Binder edits against a MarR family transcriptional regulator

The site on this MarR family transcriptional regulator from Mucilaginibacter posed a problem of mixed chemistry. Its helices placed aromatic and aliphatic side chains close to acids and lysines, so a binder had to cover greasy surface while accommodating charges of both signs. All structures and binding effects here were computational predictions, not experimental measurements.

Target sequence: MIAKDLRRLSKLYVKVLALHLPPPHTEYMAEAMLFISGSAGCMKQRQLVDFMEVDRRSLMPMLKELLDIGYLLATEDPECRNEYLFSLAENGKKVMPQIHEAVSAAEKIIEEKLGESRLSLFKKEMVQIEVSLKSKLLGYEFKKP

Starting design, a 63-residue minibinder: PLSVEEFEALMNRLIEEFEPKPDEEREAVFRRIRKEYSERLSPEQADFLEEIYFRLLEVFRSN

Predicted complex (target, then binder):
């Protein structure tokens, strides 16, 4: 059953990633910072919810912790009063090289197993599968009786 | 909004046009596709298109 394999691989990957992350980061905190960094250093709360595939109730305490330790900044979205924009604070930017190293170390295990070409193909195929799954889910949301 | 089949075809088109392009041209591919479908995409479809754009930048990143 492919669903069981996906869940097991995700759990194992997260454990390996956590071994390389600098304290006090969890994998979710690192993931949020990576998304924000990659989006020209600024990302809407709604985009983070969508990109991380977590519900808002799980995400917000995590973002609050990042704000409290000084890794993130939040400003009110000028176009939407109840929407916040998140960006990396200076101390968050300083830790990003360590987060990138942790991601590289975890990915290198997979690359050593598959080789560079097969890993690139694997990544592309994972995106293609995600597109198919998400397209179906979005279609069900819009097909209302 | 696009049907399931139409949206999946659009997403596959993005992937196919992205892969052979150098990094410098990939934003133009995304912007052209987004503009072409801007009035036909739901907000959720548009968000996912953008998410996949960023994911493809990482997957096909040139050295």
């Amino acid at each position: 059953m492919i669903a069981k394999d996906l869940r097991r691989l995700s759990k194992l990957y997260v454990k390996v990633l956590a071994l390389h992350l600098p304290p006090p980061h969890t994998e979710y905190m690192a993931e949020a910072m990576l998304f924000i960094s990659g989006s020209a250093g600024c990302m809407k709360q709604r985009q983070l919810v969508d990109f991380m595939e977590v519900d808002r109730r799980s995400l917000m305490p995590m973002l609050k912790e990042l704000l409290d330790i000084g890794y993130l900044l939040a400003t009110e979205d000028p176009e939407c009063r109840n929407e916040y924009l998140f960006s990396l604070a200076e101390n968050g930017k300083k830790v990003m090289p360590q987060i990138h190293e942790a991601v590289s170390a975890a990915e290198k295990i997979i690359e050593e197993k598959l080789g560079e070409s097969r890993l690139s193909l694997f990544k592309k195929e994972m995106v293609q599968i995600e597109v198919s799954l998400k397209s179906k889910l979005l279609g069900y949301e819009f097909k209302k009786p | 909004p696009l049907s399931v089949e139409e949206f999946e075809a659009l997403m596959n088109r993005l992937i196919e046009e992205f892969e052979p392009k150098p990094d410098e041209e990939r934003e133009a591919v995304f912007r052209r596709i987004r503009k072409e479908y801007s009035e036909r995409l739901s907000p959720e479809q548009a968000d996912f298109l953008e998410e996949i754009y960023f994911r493809l930048l990482e997957v096909f990143r040139s050295n």

The binder began with its first and third helices against the target. Each step edited the current lead, the best design up to that point.

Step 1 made F7L, E16D and R31E, and the variant was predicted to perform better than the starting design. In the binder's first helix, Leu7 packed on target Ser135 and Leu138 as phenylalanine had, while positions 16 and 31 made no steady contact before or after. Binder Phe48 gained those same partners but left target Glu130, and binder Glu51 formed a salt bridge with target Lys134. A smaller residue 7 may have made room for Phe48, though no edit was isolated. All three were carried forward.

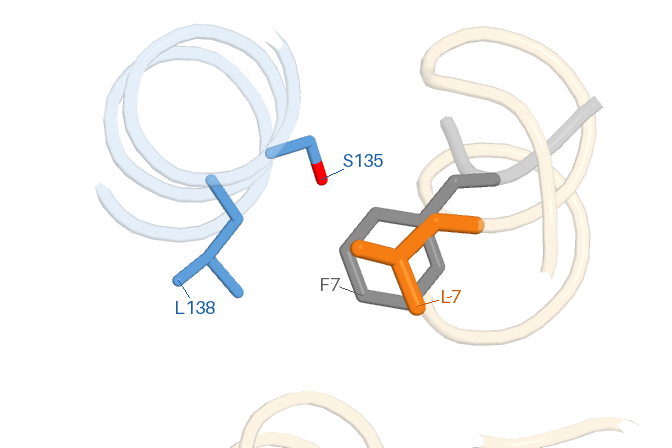
F7L beside target Ser135 and Leu138, with the old side chain gray, the new one orange and target residues blue. Here and below, any dashes link polar atoms that lie close in one sampled model; the text goes by what most predictions agree on, which may be fewer bonds.

Step 2 assessed F54I, and the binder outperformed the current lead in the prediction. On the third helix, the old ring had rested on target Gly38 and Ser39, whereas isoleucine met Gly38 and Phe35. The compact, branched side chain probably fitted better against that aromatic neighbor. The edit was kept.

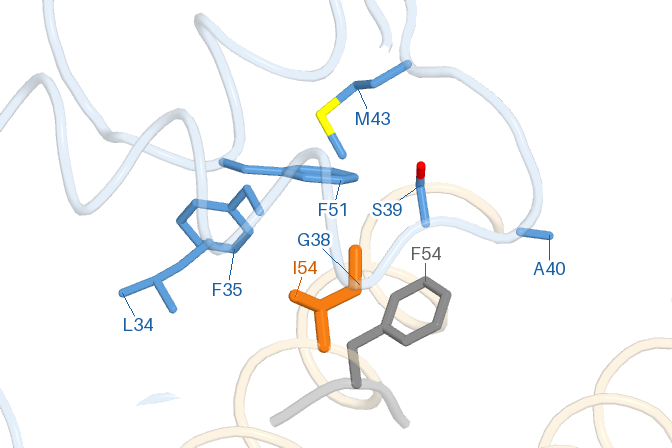
F54I with target Phe35, Gly38 and Ser39.

Once D47Y, F48W and I54A were made in step 3, the modelled interaction was severely undermined. Binder Tyr47 replaced a like-charge approach to target Asp50 with a hydrogen bond, but Trp48 lost target Val131, Ala54 made no steady contact, and the pose shifted. Disturbed hydrophobic packing plausibly outweighed any polar gain. The edits were dropped.

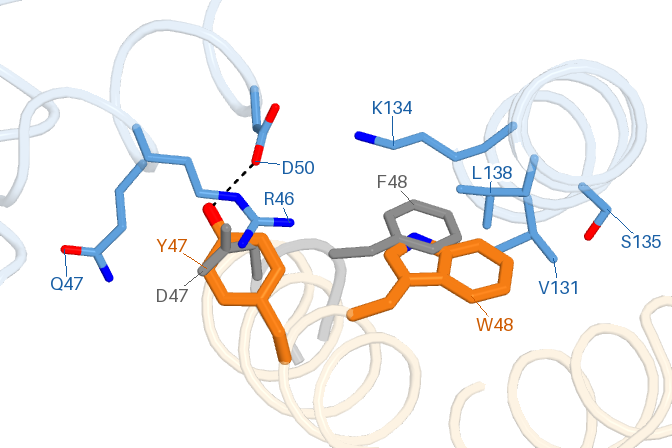
F48W and D47Y with target Gln47, Asp50, Val131 and Leu138.

Step 4 combined L7K, F48L and E51D, and the variant was predicted to perform far worse than the current lead. The pose moved, and none of the new side chains held a steady contact. Binder position 7 lost target Ser135, position 48 lost the stretch from Val131 to Leu138, and position 51 lost Phe51 and Lys134. Shorter side chains and a charge at a packing position could each have contributed. None was retained.

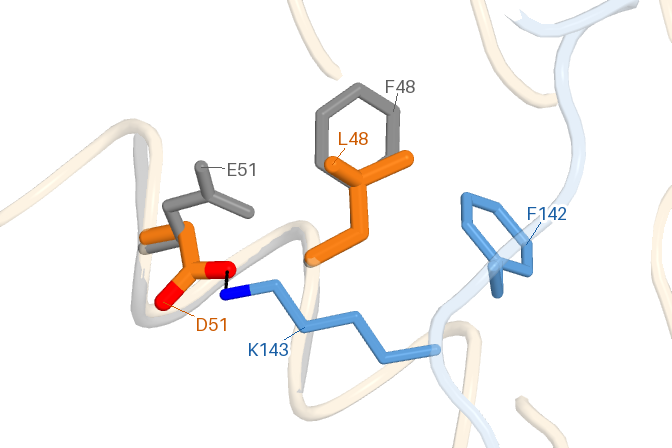
E51D and F48L near target Phe142 and Lys143, with the old binder laid onto the new pose.

Step 5 assessed F48Q and R61Q, and the binder was computed to underperform the current lead by a wide margin. Of the old ring's target partners, Gln48 kept only Leu138. In the binder's tail, Gln61 lost arginine's hydrogen bond and packing with target His100. A flexible amide was probably a poor substitute for a broad nonpolar ring, although the tail may have mattered too. Both edits were discarded.

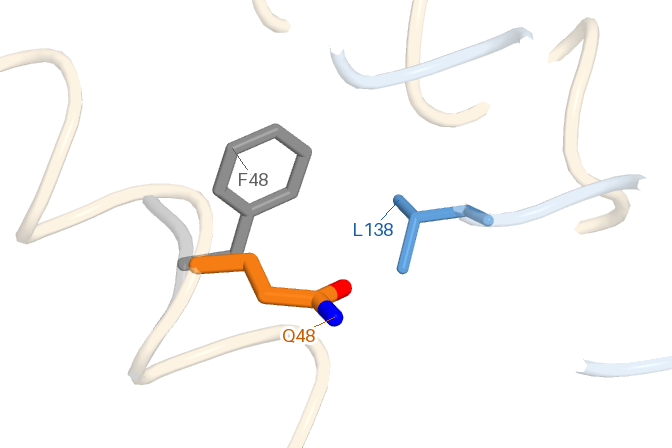
F48Q near target Leu138, with the old binder laid onto the new pose.

Once E50L and E51Q were made in step 6, the predicted interaction was strengthened. Binder Leu50 gave up a hydrogen bond to target Gln47 but still packed on target Phe51. Binder Glu51 had bridged to target Lys134 while sitting near the target acids Asp50, Glu53 and Glu130. Glutamine instead hydrogen-bonded to Glu130, Lys134 and the backbone of target Phe51. An amide both donates and accepts hydrogen bonds, so it likely relieved repulsion while engaging either charge. The pair was carried forward, its separate effects unresolved.

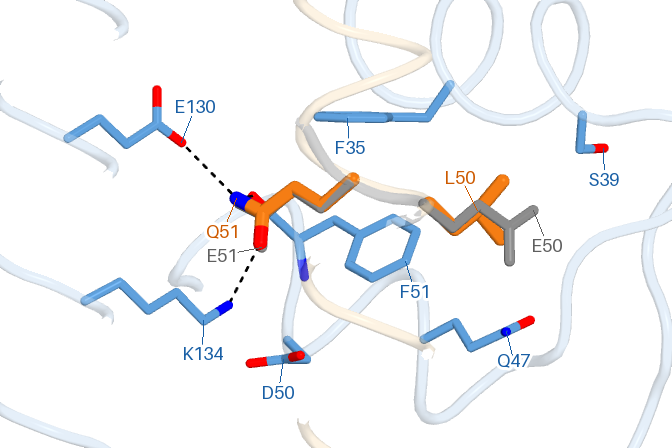
E51Q and E50L with target Gln47, Asp50, Phe51, Glu130 and Lys134.

Step 7 made P43E, and the variant performed on par with the current lead in the model. Proline, near the start of the binder's third helix, had made no steady contact, and glutamate formed a salt bridge with target Arg46. Ion pairs exposed to water often contribute little, which may have applied here. The edit was not kept.

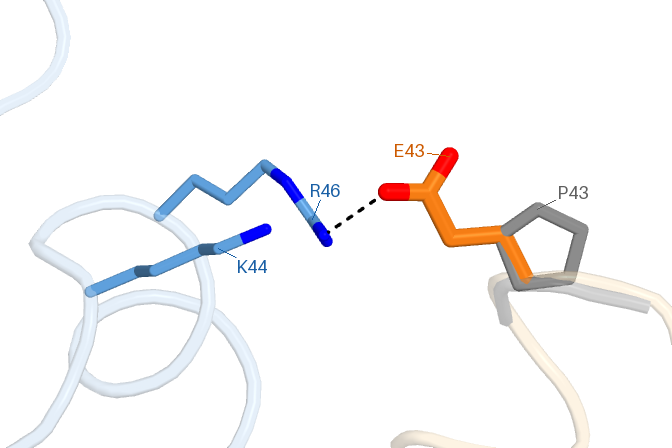
P43E near target Lys44 and Arg46.

Step 8 assessed V4A and E27R, and the binder was predicted to outperform the current lead. Binder Val4 had packed on target Ser135 and Lys136, whereas Ala4 made a backbone hydrogen bond to target Glu141, and binder Pro1, Leu2 and Ser3 settled against target Tyr140. Position 27, on the second helix, only grazed target Ala40 either way. The smaller residue 4 may have let the binder's N-terminus approach the target loop, but it was not tested alone. Both edits were kept.

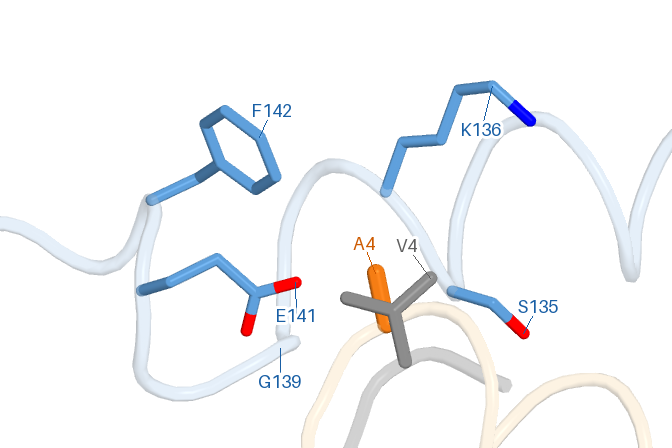
V4A with target Ser135, Lys136 and Glu141.

Once E44Y and Q45L were made in step 9, the computed interaction was undermined. Binder Tyr44 traded a salt bridge with target Lys143 for packing on Leu138. Binder Leu45 traded a hydrogen bond to the Leu138 backbone for packing on target Phe142, and the Tyr140 contacts disappeared. Nonpolar contact apparently did not repay the polar losses at this end of the third helix. The lead was unchanged.

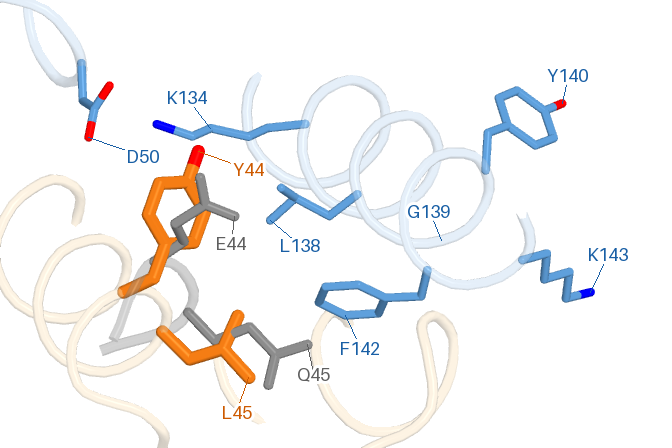
E44Y and Q45L with target Leu138, Phe142 and Lys143.

Step 10 combined E8N, D47S and L50E, and the variant was expected to perform far worse than the current lead. Binder Asn8 lost target Ser132, and Ser47 lost its hydrogen bond to target Gln47. Both Ser47 and the restored binder Glu50 lacked the earlier packing on target Phe51. Uncovering that ring while returning an acid to an acidic neighborhood was a plausible cause. The edits were dropped.

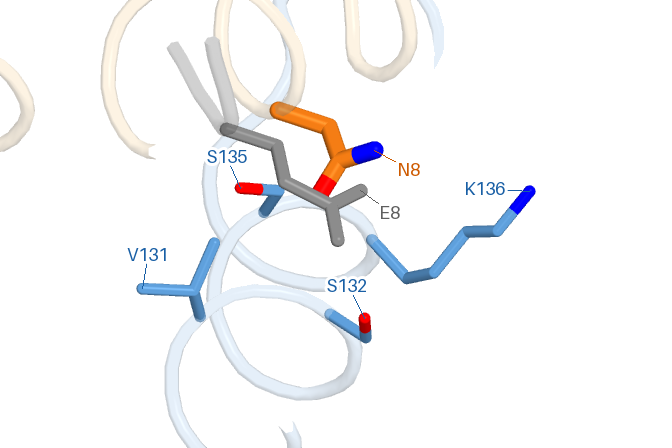
E8N with target Ser132 and Ser135.

Step 11 assessed A4G, L7I and I52V, and the binder underperformed the current lead in the prediction. Binder Gly4 lost the bond to target Glu141, Ile7 lost target Leu138, and Val52 kept target Val131 but not Val127. These conservative edits seemed to thin the packing, and glycine may also have loosened the first helix. None was kept.

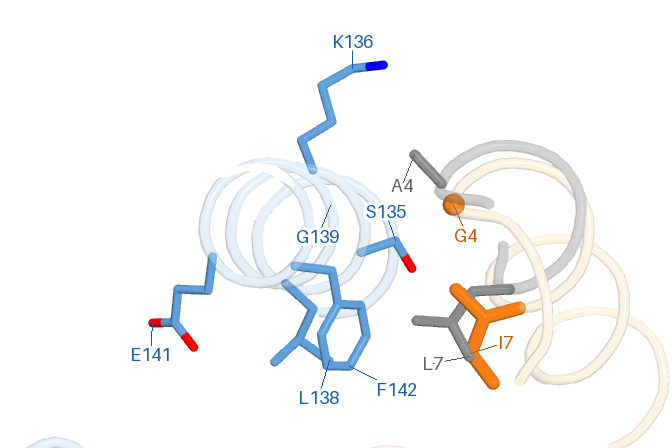
L7I and A4G with target Ser135, Leu138 and Glu141.

Once Q45V and L57Q were made in step 12, the modelled interaction was weakened. Like leucine before it, binder Val45 met target Phe142 but could not hydrogen-bond to the Leu138 backbone, and the Tyr140 contacts again vanished. Binder Gln57 swapped packing on target Gly38 for a bond to its backbone. The old arrangement, polar at 45 and nonpolar at 57, appeared the better match and stayed.

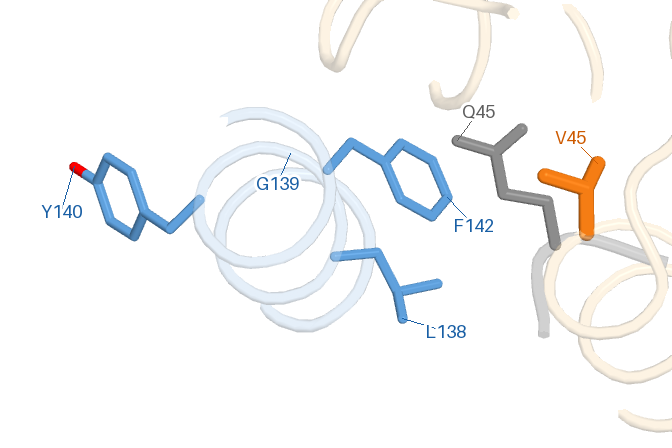
Q45V with target Leu138, Tyr140 and Phe142.

Step 13 made S3R and E8S, and the variant was predicted to perform on par with the current lead. Binder Arg3 packed on target Glu141 instead of Tyr140. Binder Ser8 lost target Ser132 but kept the backbone hydrogen bond to Ser135. Unless Arg3 compensated, the Ser132 contact was dispensable, and so unlikely to explain step 10 alone. Neither edit was adopted.

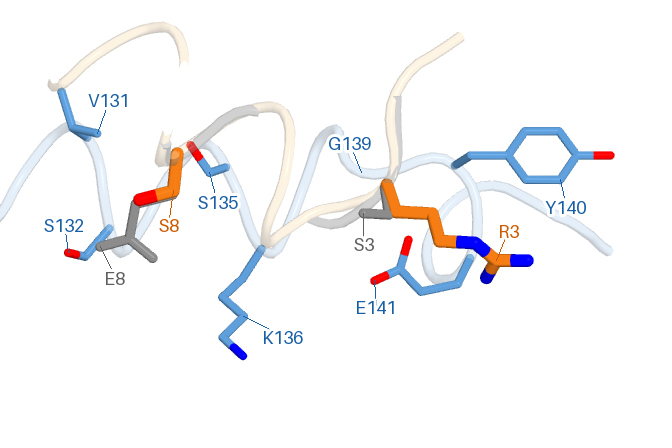
E8S and S3R with target Ser132, Ser135, Tyr140 and Glu141.

Step 14 assessed E8D, I52L and L57E, and the binder was computed to underperform the current lead. Binder Asp8 lost target Ser132, as serine had. Binder Leu52 lost target Val127, as valine had, and Glu57 left target Gly38 without finding a steady partner. The hydrophobic losses were the likelier causes. All three edits were discarded.

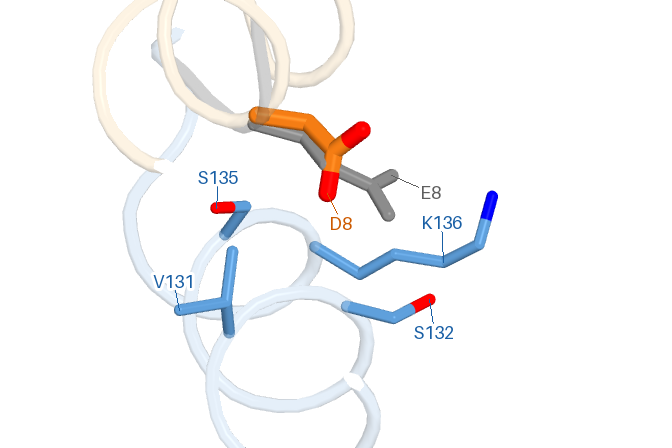
E8D with target Ser132 and Ser135.

Once F48H was made in step 15, the predicted interaction was undermined. Histidine kept target Lys134 and Leu138 but lost Val131 and Ser135, and the binder's N-terminus left target Tyr140. This lone edit suggested that a smaller, more polar ring could not fill the patch. Every replacement tried at binder position 48 had lost Val131, and phenylalanine stayed.

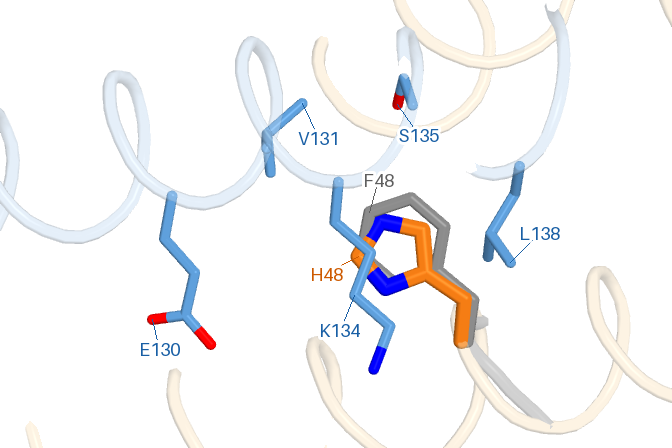
F48H with target Val131, Lys134, Ser135 and Leu138.

Step 16 made L2S and R55S, and the variant performed on par with the current lead in the model. Binder Ser55 lacked arginine's salt bridge with target Glu130 and its packing on Phe35. Binder Ser2 made no steady contact, and the N-terminal contacts with target Tyr140 and Glu141 disappeared. The contacts did not explain this tolerance, which cautioned against blaming earlier setbacks on Tyr140 alone. The edits were not carried forward.

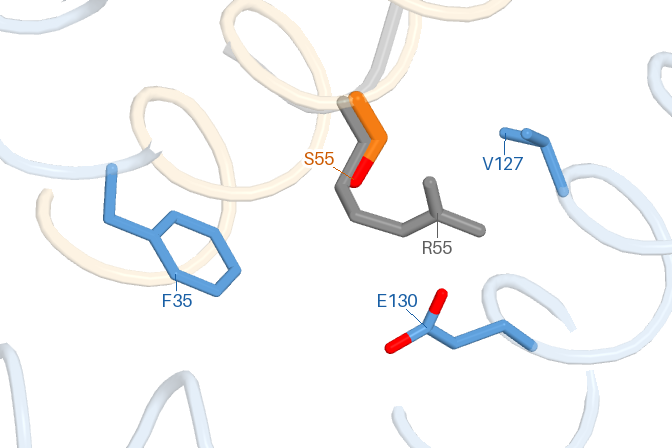
R55S with target Phe35, Val127 and Glu130.

Step 17 assessed Q51V, R61L and N63I, and the binder was predicted to underperform the current lead. Binder Val51 still packed on target Phe51 but lost Phe35 and all of glutamine's hydrogen bonds. Binder Leu61 lost target His100, and Ile63 lost a faint touch on Ser104. Losing the polar network probably mattered, though the tail edits could have shared the cost. None was kept.

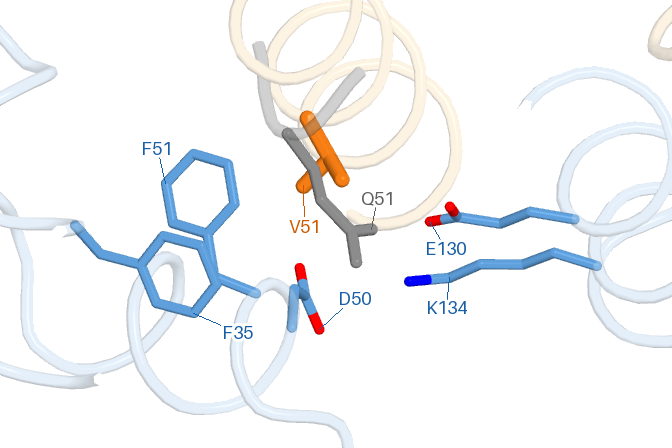
Q51V with target Phe35, Phe51, Glu130 and Lys134.

The best design overall came from step 8 and carried V4A, F7L, E16D, E27R, R31E, E50L, E51Q and F54I. It was predicted to bind far better than the start, with a confidently modelled interface.

Final design: PLSAEELEALMNRLIDEFEPKPDEERRAVFERIRKEYSERLSPEQADFLLQIYIRLLEVFRSN

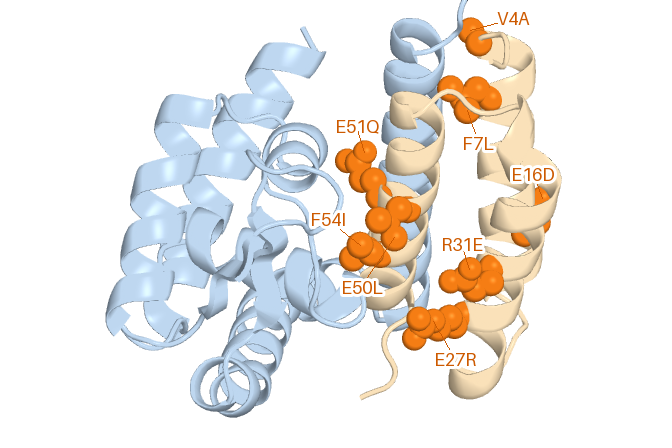
The final complex, with the target pale blue, the binder pale orange and side chains that differ from the start as orange spheres.

The predictions favored closely fitted hydrophobic side chains on the binder's third helix. Single edits supported Phe48 against target Val131, Lys134, Ser135 and Leu138, and Ile54 against target Phe35 and Gly38. Combined edits pointed less firmly to binder Ile52 across target Val127 and Val131, Leu50 on target Phe51, Leu57 on target Gly38 and Leu7 beside target Leu138, with alanine at position 4.

Among polar groups, the predictions favored a neutral amide at binder position 51, long enough to reach target Glu130 and Lys134, and Gln45 against the target Leu138 backbone. Binder Arg61 on target His100 also seemed worth keeping, while positions 2, 3, 8, 43 and 55 tolerated some change. They argued against replacing Phe48, placing acids at binder positions 50, 51 or 57, shrinking Ile54 to alanine, or trading the polar contacts at 44, 45 and 51 for hydrophobic ones.